Mutating a nanobody against a bacterial sorting domain protein

The target is a bacterial secretion system C-terminal sorting domain-containing protein.

Target sequence: MITPNEFAISQNYPNPFNPTTVISFSLPVAGLVNLEVFNINGRNVGSAQDRPLRDGWMEAGQHNITFDGSDLPSGIYFARMTAEDYTQTQKLVLLK

Starting nanobody, numbered sequentially along the chain: QVKLQESGGGLVQPGESLTLSCAVSVRLSGVRIVGWYRQAPGKQREMVASINSDGDTHYLDSVKGRFTVSRDNTKNTVKLQMNSLKPEDTAIYYCNALKRPRIFSDFYWGQGTQVTVSS

This is the structural model for those sequences.
């Protein structure tokens, strides 16, 4: 079992997706994580209106989170992960 | 845009207590989560404690039962009560807060406060 050696957010799978995808990310240490999904206009579209997918303490390791786009129109979305000094964004393509 | 200011650090003997405070420049009702990190010389920075806007808390295993994090929304402060301090708790302690701006959420850091527990 290998703990990740860096913070990272991976390309979601499947992508394009309909209507669900898995967003994967790694934490080399436990800490606070923010993971939010935005539409092309910069508005948060997470699982509950304007709420992040993850917002709090997470343990070190590899994490997988299901994102459900059932109530969203087809289009481009962005998953933004922030943890400590790491910030990265992945493009999600919802194709219904 | 959010300023965090830690205070309360100092030099103490093993077994003593300290209370750290993190003053936040905006209303805490607009801050989703606050965390305390620490970093000793030559060591990885580690998360020590966190408290979210609902009052849910998490702790590093090695400090459970000794440290307590709390929020005071009326004073816009987050406190870390550190009891039964040990030399291994010696570190710079940083306050870290997540504020949700209109477009993107960002973490904000304080400058740190030194806690030294003599051996």
């Amino acid at each position: 079992m290998i703990t990740p050696n860096e913070f990272a957010i991976s390309q979601n799978y499947p992508n394009p997706f309909n209507p669900t995808t898995v967003i994967s990310f790694s934490l080399p240490v436990a800490g606070l994580v923010n993971l939010e999904v935005f539409n092309i206009n910069g508005r948060n579209v997470g699982s509950a209106q304007d709420r992040p997918l993850r917002d709090g303490w997470m343990e070190a390791g590899q994490h997988n989170i299901t994102f459900d786009g059932s109530d969203l129109p087809s289009g481009i979305y962005f998953a933004r992960m922030t943890a400590e000094d790491y910030t990265q964004t992945q493009k999600l393509v919802l194709l219904k | 845009q959010v300023k965090l200011q830690e205070s309360g650090g100092g030099l103490v003997q093993p077994g003593e207590s300290l209370t750290l405070s993190c003053a936040v420049s905006v209303r805490l009702s607009g801050v989703r989560i606050v965390g305390w990190y620490r970093q000793a010389p030559g060591k990885q920075r580690e998360m020590v404690a966190s408290i979210n806007s609902d009052g849910d808390t998490h702790y590093l295993d090695s400090v459970k039962g000794r440290f307590t994090v709390s929020r005071d929304n009326t004073k816009n402060t987050v406190k870390l009560q550190m009891n039964s301090l040990k030399p291994e708790d010696t570190a710079i302690y940083y306050c870290n807060a997540l504020k949700r701006p209109r477009i993107f959420s960002d973490f904000y850091w304080g400058q740190g406060t030194q806690v030294t527990v003599s051996s």

All structures and binding effects described here are computed, and none has been measured.

The first candidate carries K99Y and I103V in the nanobody's CDR3. Lys99 has no stable contact, and Ile103 only grazes target Phe38 and Gly42. The pair is predicted to boost binding greatly and becomes the current lead. Val103 rests against Phe38, Tyr99 stays unengaged, and binder Trp109 gains a hydrogen bond to target Asp85. Valine may fit more snugly, but neither mutation can be credited alone.

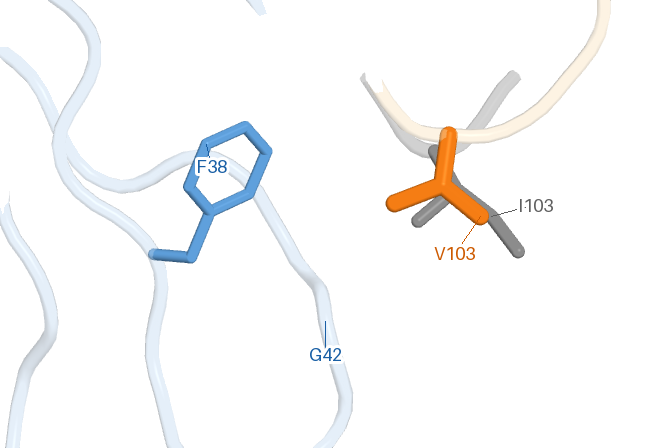
I103V near target Phe38 and Gly42, with the old side chain gray, the new one orange and target residues blue. Each close-up shows one of several predicted models, with close polar atoms joined by dashes; some don't hold up in repeat predictions, and the text doesn't count them.

R102S replaces a CDR3 arginine that makes no lasting contact. Predicted binding is essentially unchanged, so the lead stays. Ser102 is equally unengaged, and new packing between binder Tyr37 and target Gly31 brings no evident benefit.

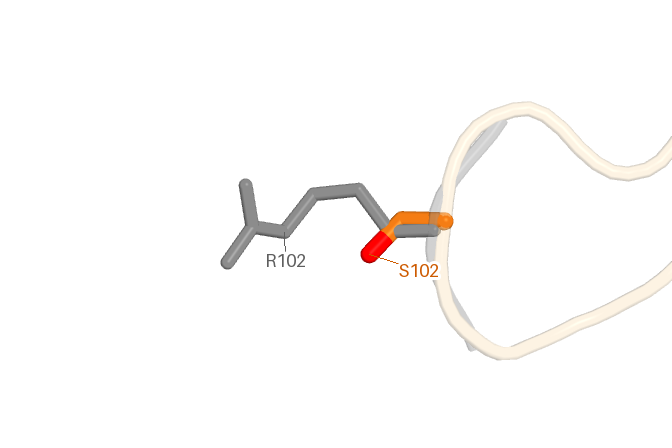
R102S, with no target residue near enough to draw.

G30S alters a CDR1 glycine with no regular partner on the target. The modelled interaction holds level, and Gly30 is kept. Serine finds no partner either, which probably explains the tolerance.

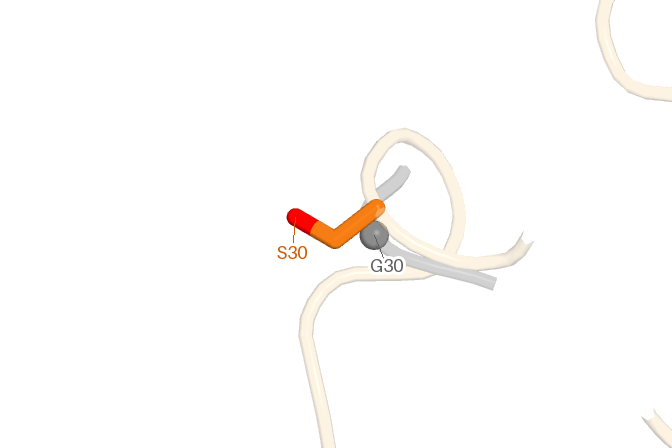
G30S, with no target residue in drawing range.

Next come R32G and F104Y. In CDR1, Arg32 forms a salt bridge with target Asp55, while Phe104 in CDR3 lies against target Phe38 and Arg80. Together they are predicted to diminish binding sharply. Tyr104 keeps the same partners, but Gly32 has none. The lost salt bridge is a plausible cause, though the added hydroxyl may also cost something.

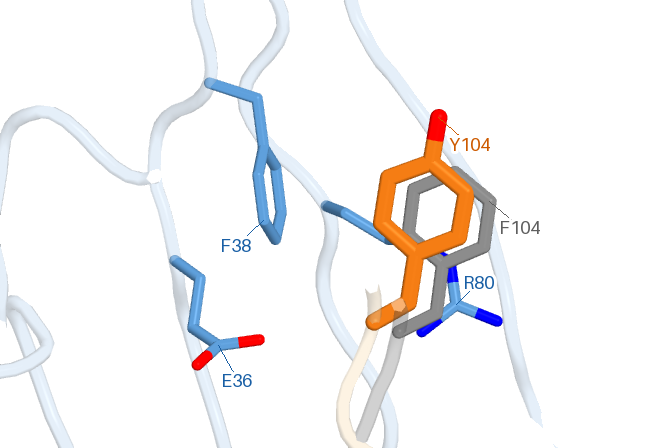
F104Y with target Glu36, Phe38 and Arg80.

S50N and F107T change a CDR2 serine touching target Leu32 and a CDR3 ring nestled among target Leu32, Val33, Asn34, Thr82 and Ala83. The modelled interaction gets much weaker. Asn50 still meets Leu32, but Thr107 retains only the Thr82 packing and adds a hydrogen bond to the target's Glu84 backbone. Threonine is probably too small to cover this largely nonpolar patch.

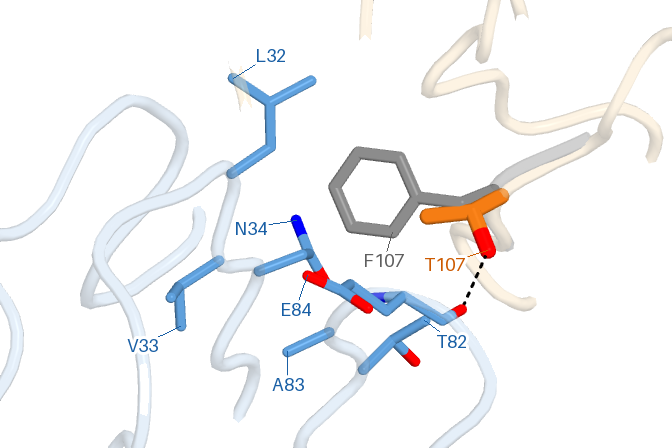
F107T among target Leu32, Val33, Asn34, Thr82, Ala83 and Glu84.

S105Y replaces a CDR3 serine whose side chain hydrogen-bonds to target Glu36 and whose backbone bonds to Glu36 and Arg80. This is predicted to strengthen binding, and the candidate becomes the current lead. Tyr105 preserves the backbone bonds and packs against target Glu36 and Pro52, while binder Arg100 gains a salt bridge to target Asp50. These gains apparently outweigh losing the serine's side-chain bond and the Trp109 bond, and having binder Arg32 near the like-charged target Arg51.

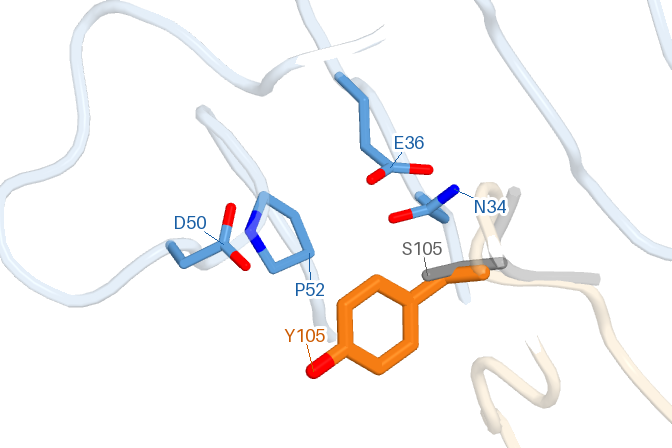
S105Y with target Asn34, Glu36, Asp50 and Pro52.

G35Y and F104V alter a CDR1 glycine that just brushes target Leu32 and the ring lying on target Phe38 and Arg80. Predicted binding drops steeply. No reliable bound arrangement emerges, so new contacts cannot be read. Tyrosine might crowd the interface, or valine might cover too little of it.

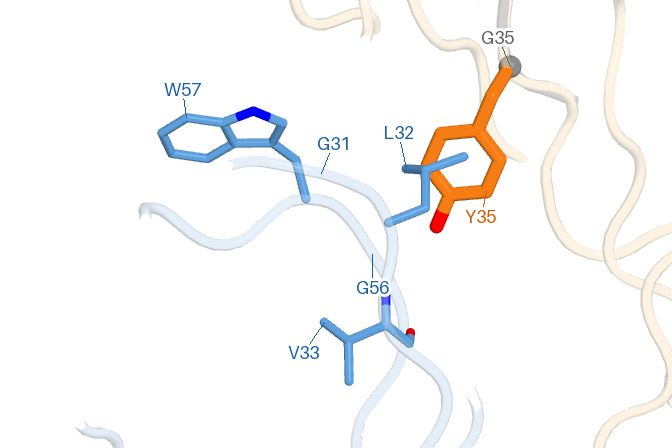
G35Y overlaid on the earlier design's pose, with target Gly31, Leu32, Val33, Gly56 and Trp57.

R32M is paired with H58F. Arg32 bridges to target Asp55 near Arg51, and His58 in CDR2 both hydrogen-bonds to and leans on target Trp57. The modelled interaction becomes far weaker. Met32 touches target Pro52 and Asp55, and Phe58 still touches Trp57, but both polar links are gone. Nonpolar contact seems a poor substitute, even with the repulsion from Arg51 removed.

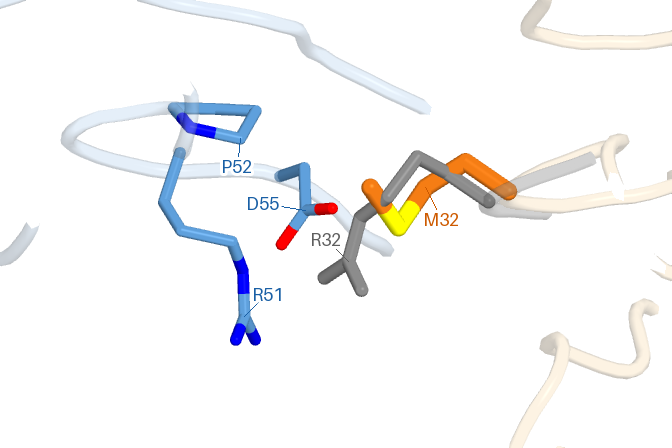
R32M with target Arg51, Pro52 and Asp55.

L98I and F107W both fall in CDR3, where Leu98 contacts target Asn34 and Asp55, and Phe107 covers target Leu32, Val33, Thr82 and Ala83. The combination is predicted to weaken binding greatly. Trp107 keeps those partners and adds hydrogen bonding to Thr82, while Ile98 loses Asp55. Binder His58 also loses its hydrogen bond, Arg100 its salt bridge and Tyr105 its contact with target Pro52, suggesting that the altered shapes shift the wider fit.

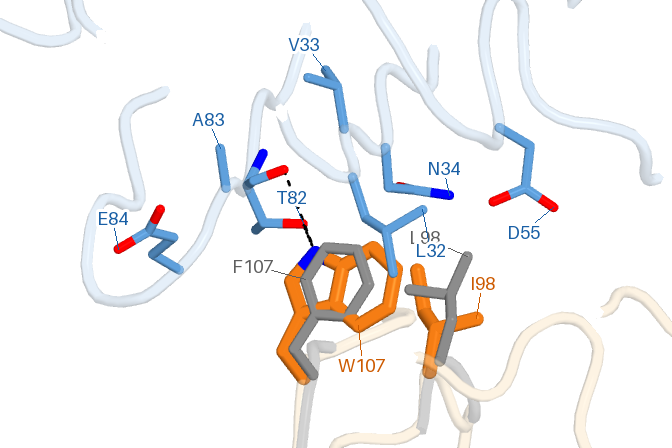
F107W and L98I with target Leu32, Val33, Asn34, Asp55, Thr82, Ala83 and Glu84.

H58Y and Y105S change the histidine bonded to target Trp57 and the tyrosine resting on target Glu36 and Pro52. The modelled interaction gets weaker. Tyr58 packs against Trp57 without the hydrogen bond, and Ser105 regains its bond to Glu36 but gives up Pro52. Undoing the earlier gain at binder position 105 could explain this, leaving the effect of H58Y unclear.

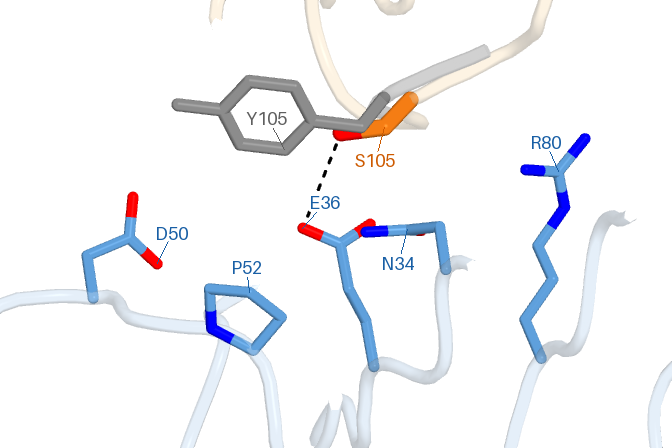
Y105S with target Asn34, Glu36, Asp50, Pro52 and Arg80.

Y105D alone replaces that same ring on target Glu36 and Pro52. It is predicted to diminish binding severely. Asp105 keeps the backbone bonds and hydrogen-bonds to target Asn34, but loses Pro52 and sets a negative charge beside Glu36. Repulsion and lost packing likely dominate, despite a new salt bridge from binder Arg100 to Glu36.

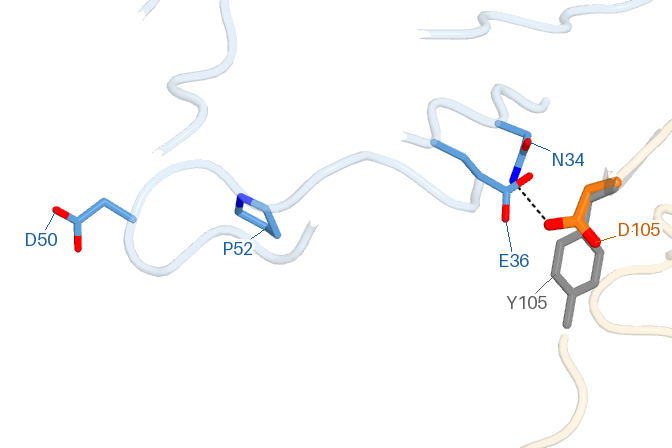
Y105D with target Asn34, Glu36, Asp50 and Pro52.

R100L and D106L replace CDR3 residues that form salt bridges with target Asp50 and Arg80, respectively. A large loss of binding is predicted. Neither leucine holds a contact, and binder Tyr105 loses its packing on target Glu36 and its backbone bond to Arg80. The charge pairs may help position the loop, though their individual shares are unknown.

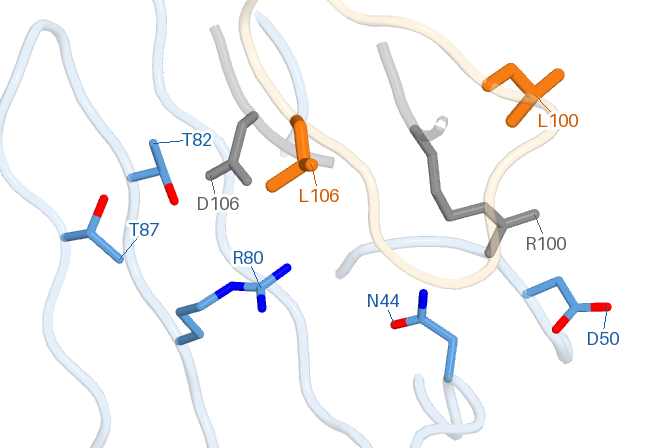
D106L and R100L with target Asn44, Asp50, Arg80, Thr82 and Thr87.

D106N and F107Y modify the aspartate paired with target Arg80 and the neighbouring ring on the target's Leu32 patch. The modelled interaction weakens greatly. Asn106 offers Arg80 a hydrogen bond in place of the salt bridge, and Tyr107 touches target Leu32, Asn34 and Thr82 but leaves Val33 and Ala83. Lost charge, a displaced ring or both could be responsible.

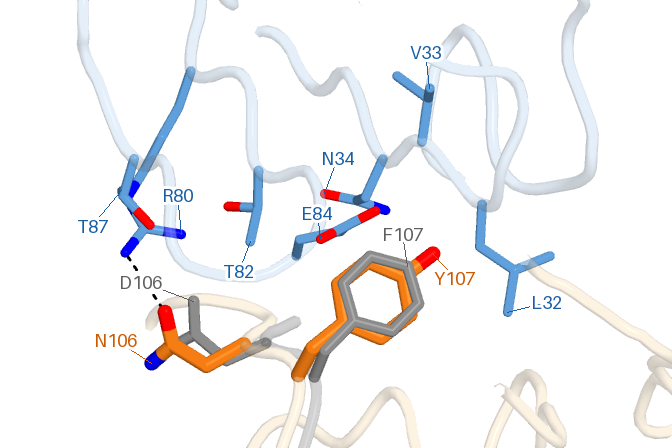
F107Y and D106N with target Leu32, Val33, Asn34, Arg80, Thr82, Glu84 and Thr87.

R32Q and Y105Q put glutamine in place of the arginine bridging to target Asp55 and the tyrosine on target Glu36 and Pro52. These are predicted to weaken binding substantially. Gln32 hardly reaches Asp55, Gln105 loses Pro52 and the backbone bond to Glu36, and binder Arg100 loses its salt bridge. A neutral, flexible amide seems to replace neither charge nor ring well.

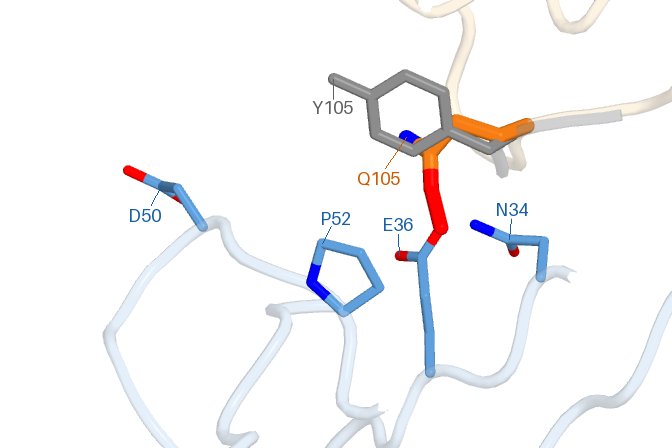
Y105Q with target Asn34, Glu36, Asp50 and Pro52.

F107E swaps the ring covering target Leu32, Val33, Thr82 and Ala83 for a carboxylate. Predicted binding falls sharply, and the complex has no dependable modelled arrangement. Burying a charge on this patch, near the target's acidic Glu84, is probably costly.

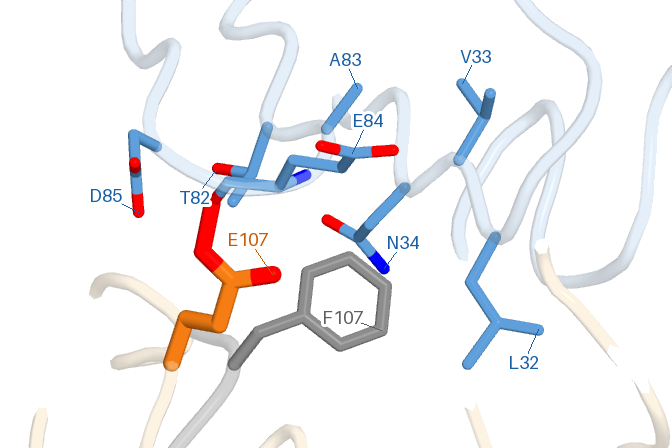
F107E with target Leu32, Val33, Asn34, Thr82, Ala83, Glu84 and Asp85.

I33K changes a CDR1 isoleucine lying against target Leu32 and Asp55. The modelled interaction gets much weaker. Lys33 keeps both contacts and adds target Gly56, so the contacts do not explain the loss. It forms no salt bridge with Asp55, and may pay for shielding an unpaired charge from water.

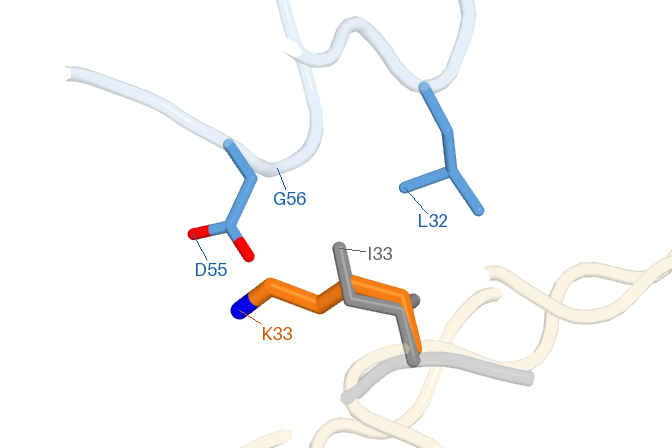
I33K with target Leu32, Asp55 and Gly56.

The best design overall carries K99Y, I103V and S105Y. Its interface is modelled with confidence, and it is predicted to bind far more strongly than the starting nanobody.

Final sequence: QVKLQESGGGLVQPGESLTLSCAVSVRLSGVRIVGWYRQAPGKQREMVASINSDGDTHYLDSVKGRFTVSRDNTKNTVKLQMNSLKPEDTAIYYCNALYRPRVFYDFYWGQGTQVTVSS

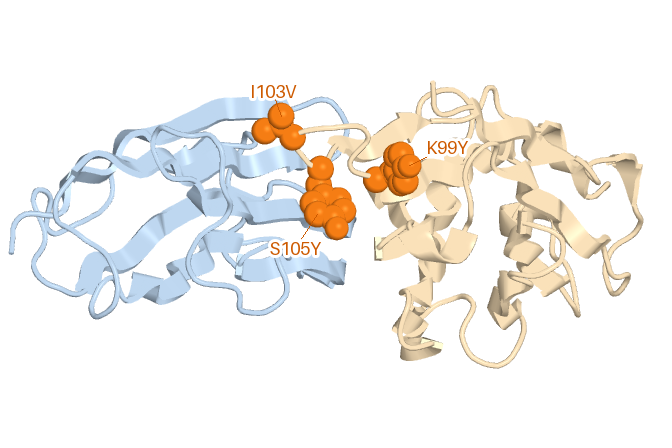
The final complex, with the target pale blue, the binder pale orange and side chains that differ from the start as orange spheres.

The predictions favor a binder that covers the target's Leu32 region with nonpolar side chains, notably Phe107 and Ile33, and lays Tyr105 across target Glu36 and Pro52 while its backbone bonds to Glu36 and Arg80. Single mutations support these positions most directly. Paired mutations suggest keeping the ring of Phe104 on target Phe38, the hydrogen bond from His58 to target Trp57, and the charges of Arg32, Arg100 and Asp106 opposite target Asp55, Asp50 and Arg80. Tyr99 and Val103 are favored as a pair. The nanobody's framework also takes part through Tyr37, Gln44, Arg45, Met47 and Trp109, though none is varied here.

Binder positions 30 and 102 tolerate serine without predicted gain. The changes to avoid are a negative charge at binder position 105 or 107, lysine at 33 and, less certainly, resizing Phe107, adding bulk at Gly35 or trading salt bridges for neutral contacts.